The target was the epoxyqueuosine reductase QueH from Synergistales.

Target sequence: MSGGKLLLHICCAPDATIPWPALLEEGYDAAGYFYGGNVQPREEYERRAAALRTLAEKERGEVFFAPYDAKAWFDAVRGLEDEPERGRRCAKCFALQLEAAAEYGAANGFTHLCTTLTISPHKDVGLINGIGARTAAAHGLVWLERVWRKNDGFRRSVVRSKELGLYRQNYCGCAFSSNGAALRNRDDRRG

Starting minibinder sequence: MRELIRFIKFLLRNAETEEEKRLARVIKRTFRNALRHWGFDPDNEADYANADFDIDDFAQFLYYYLGFIVGDEELAEQAYDFVQKILAKFEAQ

Modelled complex:
């Protein structure tokens, strides 16, 4: 009947459009989990939360939300404000999100943990899966390792998100993120 | 990564029309930016030659970068389609 009770950590609704149905098709009893504390300002958090509720309705799935606590996130990344993208701040951010998901999963009868984070073309999937495996193991959960951007995964998520009318953000979410301007500016400076 | 490097060189050699040559230049520039984003010096092949990134990783980055960072969805689709066209040739050899 089921491949296990799986908690899917969701960073934003568009990124879940491919993993969530895929996990259900694989036989998992998959529910979503949104940490949100890494998203600022609160208005952006609310936009992402609303999009995720829309996706859950369309997929007829359950989604659970951590209480929004940006202060806890800021406290945890104190001293890392000037780190580059993909550096120590992002690693800490992934760890905080996955720890929250693992705690919730273990307390609520889940057996498996997975994340949507690996669909992103600009994130370090090895780092994410490494953090996930350690975190899940510490909480007695089975880490389901996936690299969701493979097999055209990111492009498919963009297409599906447009079909569903989902809000898609233009930055990682945190106040310290270098959004797309920095990536474009580096390329524009080369001779 | 070595396969990706070979693919980029193959793509540059196989751009025939003026539009394909324009797309090839955009793709080459985006590859250099992907390397920077992934933490490498694009002018030092030894820095990135053994990294664990493949053609699919780059294709997804290219689509993301052109569509969302540059903000040009038409260019993103054109460049992605050209990558797929050339990839078919690359895999057939």

All structures and binding effects described here were computed, not measured.

## Mutant 1: positions 70 and 73

The binder carrying valine 70 to aspartate and glutamate 73 to tyrosine lost much of its predicted affinity. In the parent, the best design so far, Val70 had grazed target Arg184 and Glu73 had formed a salt bridge with target Lys162. Tyrosine lacks the charge for that bridge, but the mutant could not be placed reliably on the target, and neither substitution was tested alone.

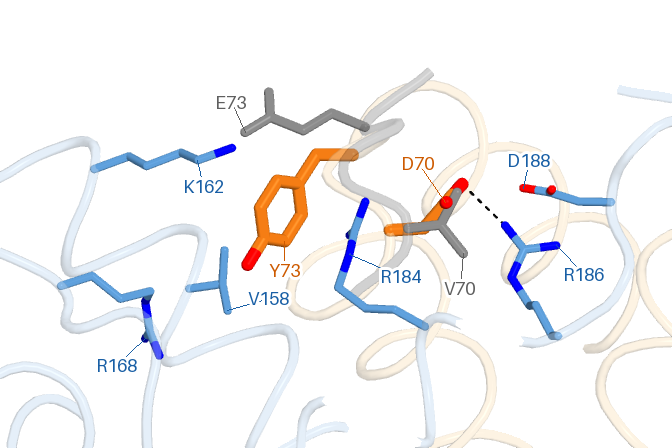
Valine 70 to aspartate and glutamate 73 to tyrosine, with old side chains in gray, new ones in orange, and target residues including Lys162 and Arg184 in blue. The close-ups each come from a single predicted structure, whose polar contacts are dashed; the discussion ignores those that don't recur across predictions.

## Mutant 2: position 60

Our model estimated that glutamine 60 to histidine greatly diminished binding. From the binder's third helix, Gln60 had rested against target Pro121 and Asp152, hydrogen bonding to Asp152 and to the backbone of Phe154 and Arg155. No dependable complex emerged for the mutant. A glutamine amide donates and accepts hydrogen bonds at the end of a flexible arm, and the histidine ring probably could not reproduce its geometry.

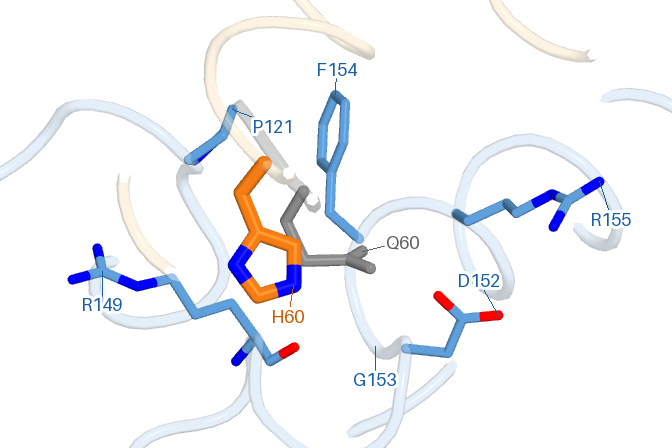
Glutamine 60 to histidine, with target Pro121, Asp152, Phe154 and Arg155.

## Mutant 3: positions 38 and 64

Tryptophan 38 to aspartate with tyrosine 64 to threonine was a large predicted setback. The parent's Trp38, in the second helix, had only brushed target Arg86, whereas its Tyr64, in the third, had lain against target Pro121, His122 and Phe154. The mutant's binding mode was uncertain, but threonine was plausibly too small to cover this cluster of rings.

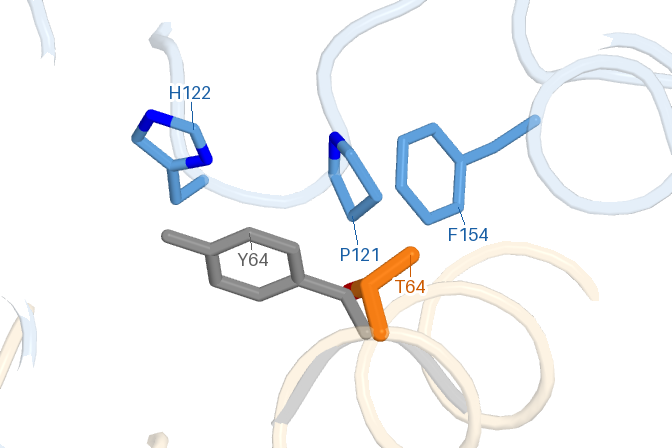
Tyrosine 64 to threonine, overlaid on the parent's pose, with target Pro121, His122 and Phe154.

## Mutant 4: positions 54 and 64

The variant with aspartate 54 to asparagine and tyrosine 64 to asparagine suffered a steep fall in predicted affinity. Binder Asp54, in a loop, had made no lasting contact, and the mutant gave no trustworthy complex. As in the preceding mutant, a small polar residue had replaced the ring facing target Pro121, His122 and Phe154, which suggested that this patch needed a broad surface.

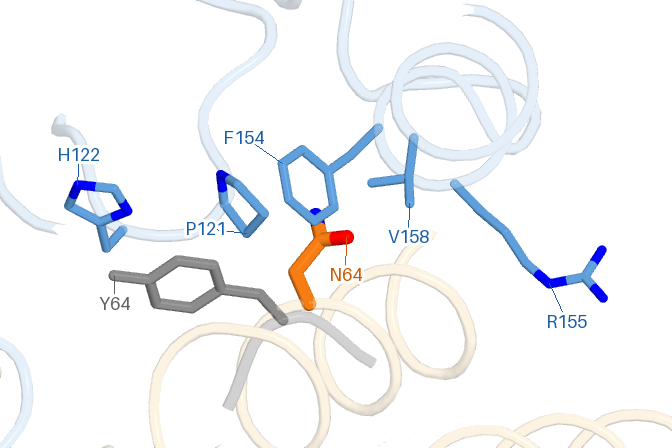
Tyrosine 64 to asparagine, overlaid on the parent's pose, with target Pro121, His122 and Phe154.

## Mutant 5: positions 64 and 68

Tyrosine 64 to tryptophan with phenylalanine 68 to aspartate was estimated to boost binding, and this mutant became the parent. Trp64 met target Pro121, His122 and Phe154 with a larger ring system. One helical turn along, Phe68 had leaned on target Phe154, Val158 and Arg168; Asp68 instead formed a salt bridge with that arginine. The binder shifted, and its Asp56 gained a hydrogen bond to the backbone of target Asn151. Broader packing, charge pairing or both could have supplied the gain.

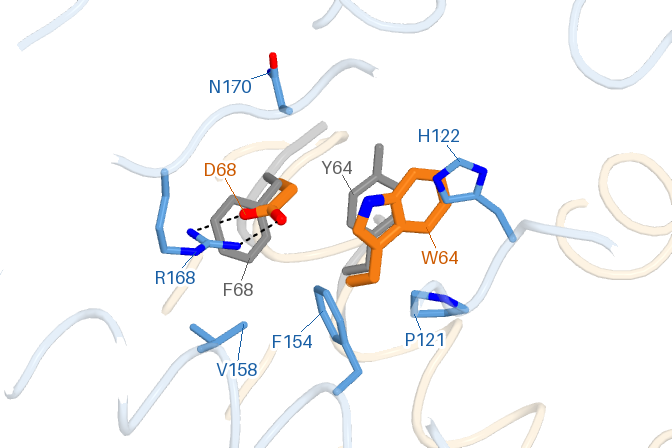
Tyrosine 64 to tryptophan and phenylalanine 68 to aspartate, with target Pro121, His122, Phe154 and Arg168.

## Mutant 6: positions 53 and 57

Phenylalanine 53 to isoleucine with aspartate 57 to asparagine was predicted to be roughly neutral, and the parent was retained. Loop position 53 gave up a faint contact with target Arg149. In the third helix, Asp57 had paired with target Arg149 and Lys150, while Asn57 merely skimmed Pro121 and Arg149. The binder moved, its Asp54 and Asp56 parting from target Lys150, and Asp56 also from target Asn151. The contacts did not explain why these losses cost so little.

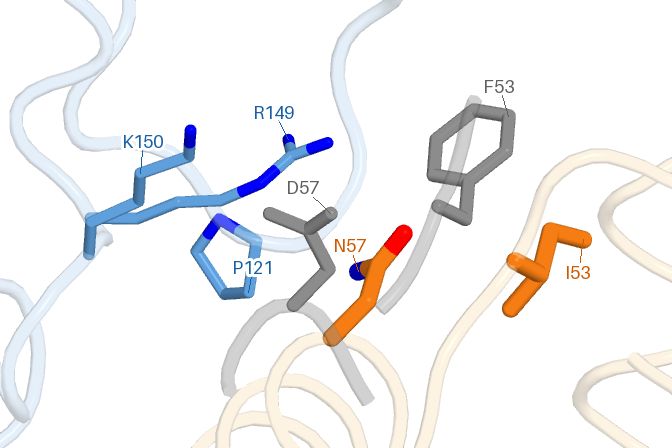
Phenylalanine 53 to isoleucine and aspartate 57 to asparagine, with target Pro121, Arg149 and Lys150.

## Mutant 7: positions 63 and 80

With tyrosine 63 to lysine and tyrosine 80 to valine, the binder lost a great deal of predicted affinity. Tyr63 had covered target Phe154, Arg155 and Val158, while Tyr80, in the fourth helix, had hydrogen bonded to target Asp152 and lain along Arg155. The mutant found no well-defined position. Removing both rings probably sacrificed packing, and lysine may also have been repelled by target Arg155.

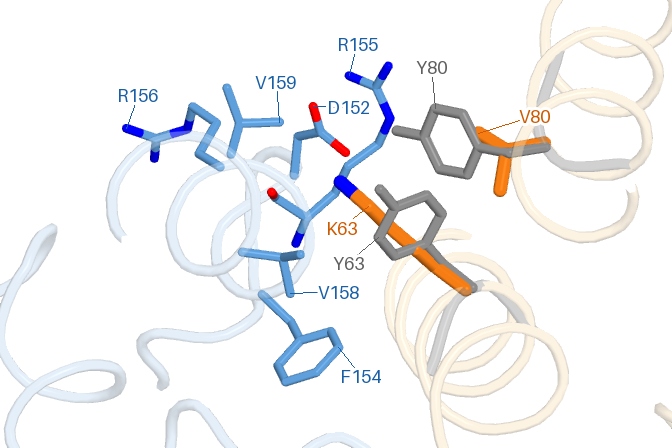
Tyrosine 63 to lysine and tyrosine 80 to valine, overlaid on the parent's pose, with target Asp152, Phe154, Arg155 and Val158.

## Mutant 8: position 61

Our model indicated that phenylalanine 61 to lysine sharply weakened binding. Phe61, in the third helix, had nestled against target Pro121 and His122. Lys61 abandoned that packing and brought a positive charge near target Arg86. As the binder moved, its Tyr80 gained packing with target Asp152, but its Asp56 left target Lys150 and Asn151. Lost nonpolar contact and charge repulsion were the likely causes.

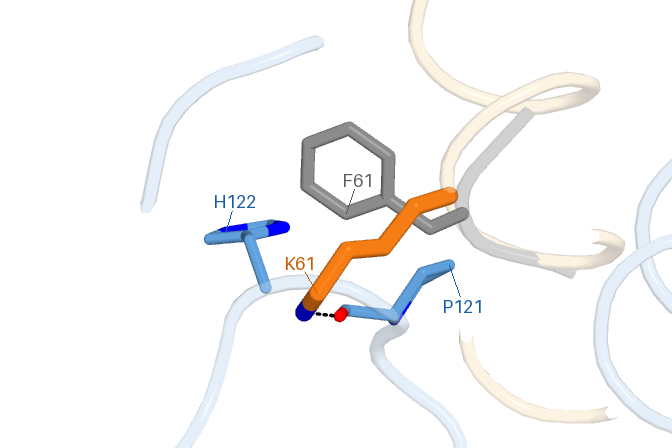
Phenylalanine 61 to lysine, with target Pro121 and His122.

## Mutant 9: positions 61 and 80

Phenylalanine 61 to leucine with tyrosine 80 to arginine amounted to a computed setback. Leu61 still touched target Pro121 and His122. Arg80 replaced the hydrogen bond to target Asp152 with a salt bridge, but also lay against target Arg155, where repulsion may have outweighed the new attraction. Contacts elsewhere were both gained and lost, and the smaller leucine could have shared the blame.

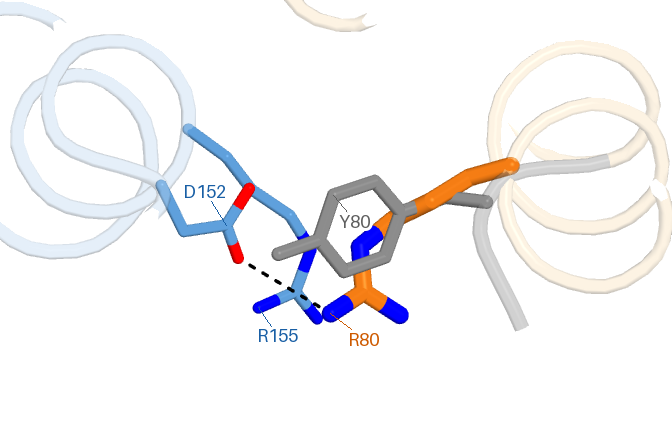
Tyrosine 80 to arginine, with target Asp152 and Arg155.

## Mutant 10: positions 57 and 72

The variant combining aspartate 57 to glutamine and aspartate 72 to glutamate lost predicted affinity. Gln57 lay against target Arg149 but lacked the former salt bridges to Arg149 and Lys150, and binder Asp54 and Asp56 also released target Lys150. Loop position 72 had no persistent partner in either form. Weaker charge pairing was at most a partial explanation, since mutant 6 had tolerated similar losses.

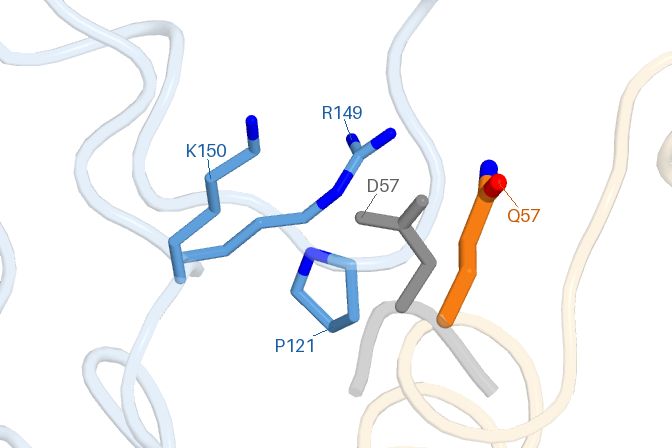
Aspartate 57 to glutamine, with target Pro121, Arg149 and Lys150.

## Mutant 11: positions 56 and 68

By our model's estimate, aspartate 56 to glutamate with aspartate 68 to glutamate left binding about the same, so the parent stood. Glu68 preserved the salt bridge to target Arg168, which binder Glu73 now joined. Glu56 kept the contacts with target Lys150 and Asn151 and added a hydrogen bond to the backbone of Asp152. The cost of ordering longer side chains may have offset these additions.

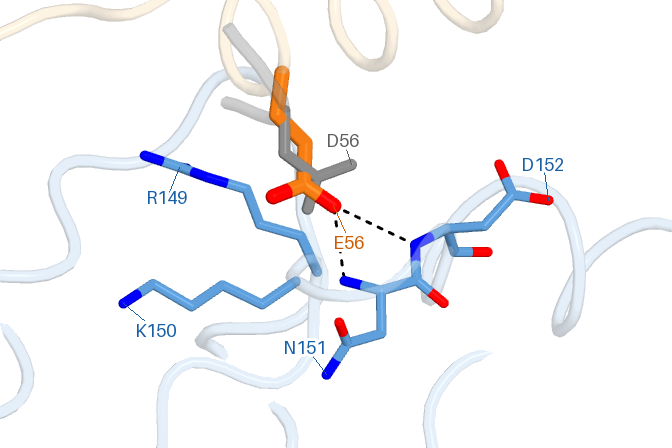
Aspartate 56 to glutamate, with target Lys150, Asn151 and Asp152.

## Mutant 12: positions 68 and 92

For aspartate 68 to glutamate with alanine 92 to serine, the prediction was a setback. Glu68 again kept the bridge to target Arg168, joined by binder Glu73, and position 92 in the fourth helix had no stable contact before or after. However, binder Asp54 lost its bridge to target Lys150, and Asp56 its hold on target Lys150 and Asn151. The substituted residues' own contacts did not account for the decline.

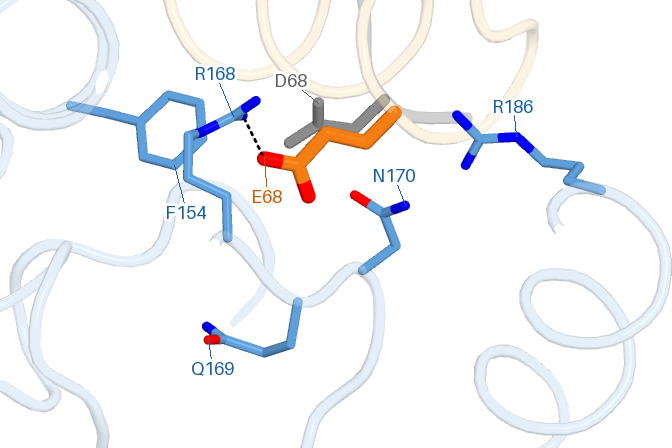
Aspartate 68 to glutamate, with target Phe154, Arg168 and Asn170.

## Mutant 13: position 80

The tyrosine 80 to histidine variant gained predicted affinity and became the parent, carrying Trp64 and Asp68 with it. His80 retained the hydrogen bond to target Asp152 and the contact with Arg155, and now also packed against Asp152. The binder shifted, and its Asp56 let go of target Lys150 and Asn151, so those contacts appeared dispensable. A compact, largely neutral ring may have suited this pair of opposite charges better than tyrosine or arginine.

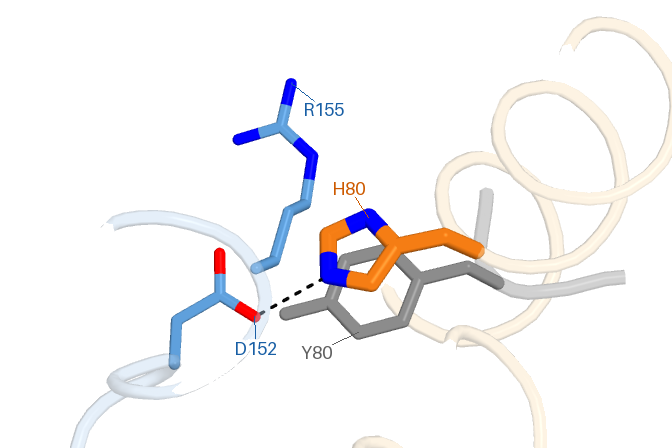
Tyrosine 80 to histidine, with target Asp152 and Arg155.

## Mutant 14: positions 57 and 68

Our model estimated that aspartate 57 to asparagine with aspartate 68 to leucine severely reduced binding. Asn57 kept only a glancing contact with target Arg149 in place of bridges to Arg149 and Lys150. Leu68 rested on target Asn170 and could not pair with Arg168. Because Asn57 had been tolerated in mutant 6, suspicion fell on Leu68 or the combined loss of charge, although the parents differed.

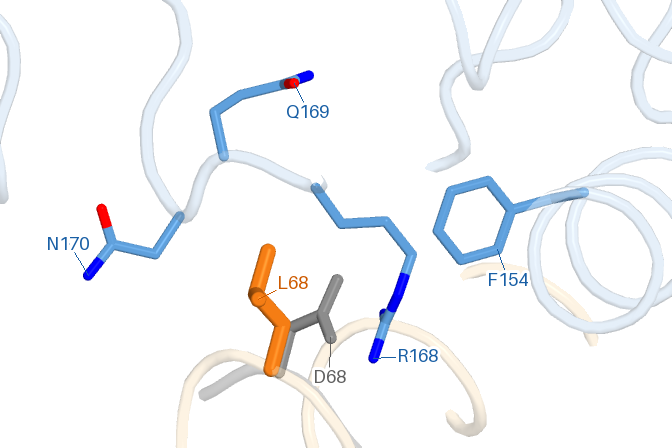
Aspartate 68 to leucine, with target Phe154, Arg168 and Asn170.

## Mutant 15: positions 37 and 63

Histidine 37 to asparagine with tyrosine 63 to tryptophan was a major predicted setback. His37, in the second helix, had packed against and hydrogen bonded with target Arg86 and His122; Asn37 offered only hydrogen bonding to His122. Trp63 still touched target Arg155 and Val158 but traded Phe154 for Val159. In the altered pose, binder Gln60 lost its hydrogen bond to target Asp152, binder Asp57 its bridge to target Lys150, and binder Asp52 approached the like-charged target Asp124. Either substitution could have displaced the interface.

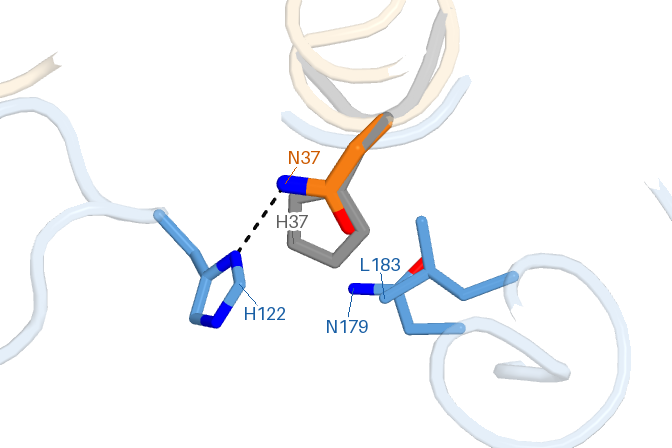
Histidine 37 to asparagine, with the parent overlaid on the mutant's pose beside target His122, Asn179 and Leu183.

## Mutant 16: positions 34 and 69

The binder bearing alanine 34 to phenylalanine and isoleucine 69 to valine gained predicted affinity and became the parent. In the third helix, Ile69 had scarcely reached target Arg186, whereas Val69 settled against the nonpolar target Leu183. Position 34 made no sustained target contact in either form, yet the pose changed and binder Trp38, one turn along the second helix, came to lie on target His122, Lys123 and Asp124. Phe34 may have helped position that ring, but its effect was not separated from that of Val69.

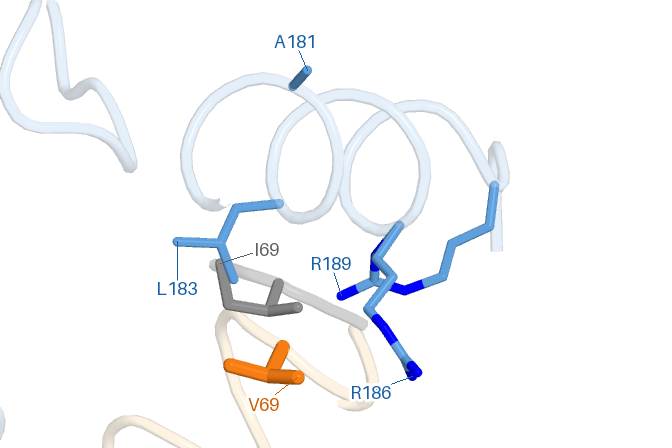
Isoleucine 69 to valine, with target Leu183 and Arg186.

## Mutant 17: positions 63 and 68

Tyrosine 63 to arginine with aspartate 68 to alanine was computed to diminish binding greatly. Arg63 stayed against target Phe154 and Arg155, but left Val158 and came near the positive Lys162. Ala68 forfeited the bridge to target Arg168 and only grazed Asn170. Binder Glu73 took up target Arg168, while binder Asp56 drew close to the negative target Asp152. Adding positive charge and removing negative charge probably both disfavored this basic surface.

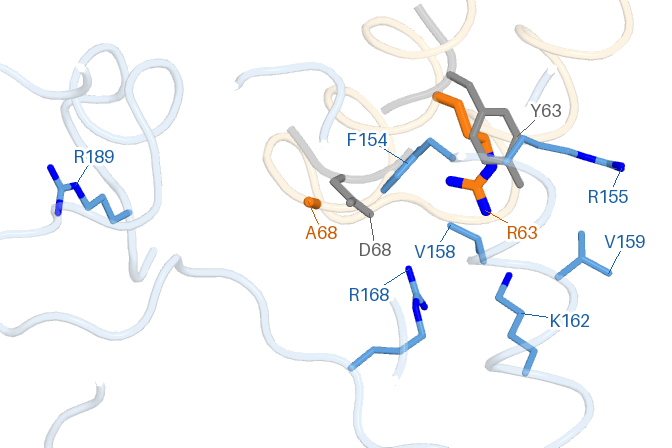
Tyrosine 63 to arginine and aspartate 68 to alanine, with target Phe154, Arg155, Lys162 and Arg168.

## Mutant 18: position 60

Glutamine 60 to isoleucine was a large setback for predicted binding. Ile60 still touched target Pro121 and Arg149, but its hydrocarbon side chain could not replace the hydrogen bonds to Asp152 and the backbone of Phe154 and Arg155. Binder His80 also lost its hydrogen bond to target Asp152. Together with mutant 2, this implied that the site depended on the particular reach and polarity of glutamine.

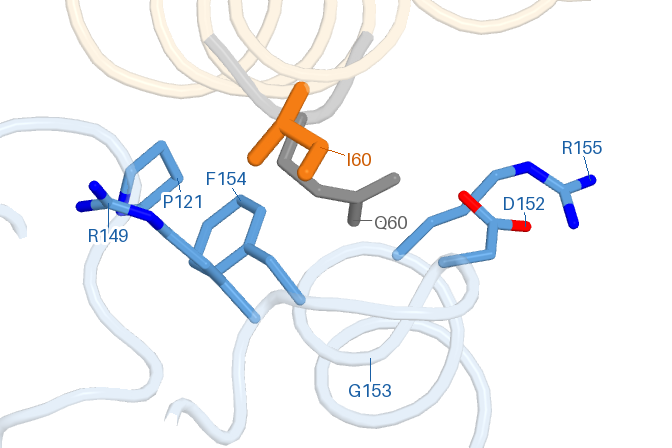
Glutamine 60 to isoleucine, with target Pro121, Arg149, Asp152, Phe154 and Arg155.

## The resulting binder

Mutant 16 was the best design, with a confidently modelled interface and far better predicted binding than the start. It carried alanine 34 to phenylalanine, tyrosine 64 to tryptophan, phenylalanine 68 to aspartate, isoleucine 69 to valine and tyrosine 80 to histidine.

Final sequence: MRELIRFIKFLLRNAETEEEKRLARVIKRTFRNFLRHWGFDPDNEADYANADFDIDDFAQFLYWYLGDVVGDEELAEQAHDFVQKILAKFEAQ

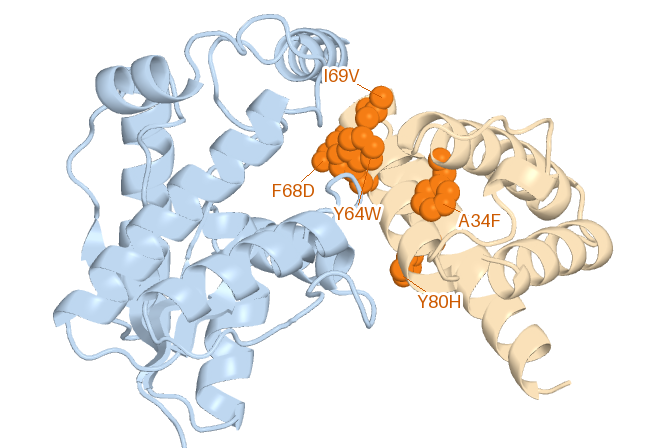
The whole final complex, with the target in pale blue, the binder in pale orange and side chains that differ from the start as orange spheres.

## What the predictions favored

The predictions favored an interface centered on the binder's third helix, with Gln60 hydrogen bonding to target Asp152 and the nearby backbone. Around it they favored aromatic side chains: Phe61, Tyr63 against target Phe154, Arg155 and Val158, and Trp64 against target Pro121, His122 and Phe154. Binder His37 and Trp38 extended the packing around target His122, His80 suited target Asp152 and Arg155, and Val69, introduced together with Phe34, met target Leu183.

Acidic residues complemented the basic rim. Binder Asp54 paired with target Lys150, and likewise Asp57 with Arg149 and Lys150, Asp68 with Arg168, Glu73 with Lys162, and Glu77 with Arg155, although the bridges from positions 54 and 57 were not always essential.

The predictions argued most directly against histidine or isoleucine at binder position 60 and lysine at 61. Paired substitutions also cautioned against small polar residues at 64, nonpolar residues in place of the acid at 68, and positive charges at 63 or 80, beside the target's own basic side chains.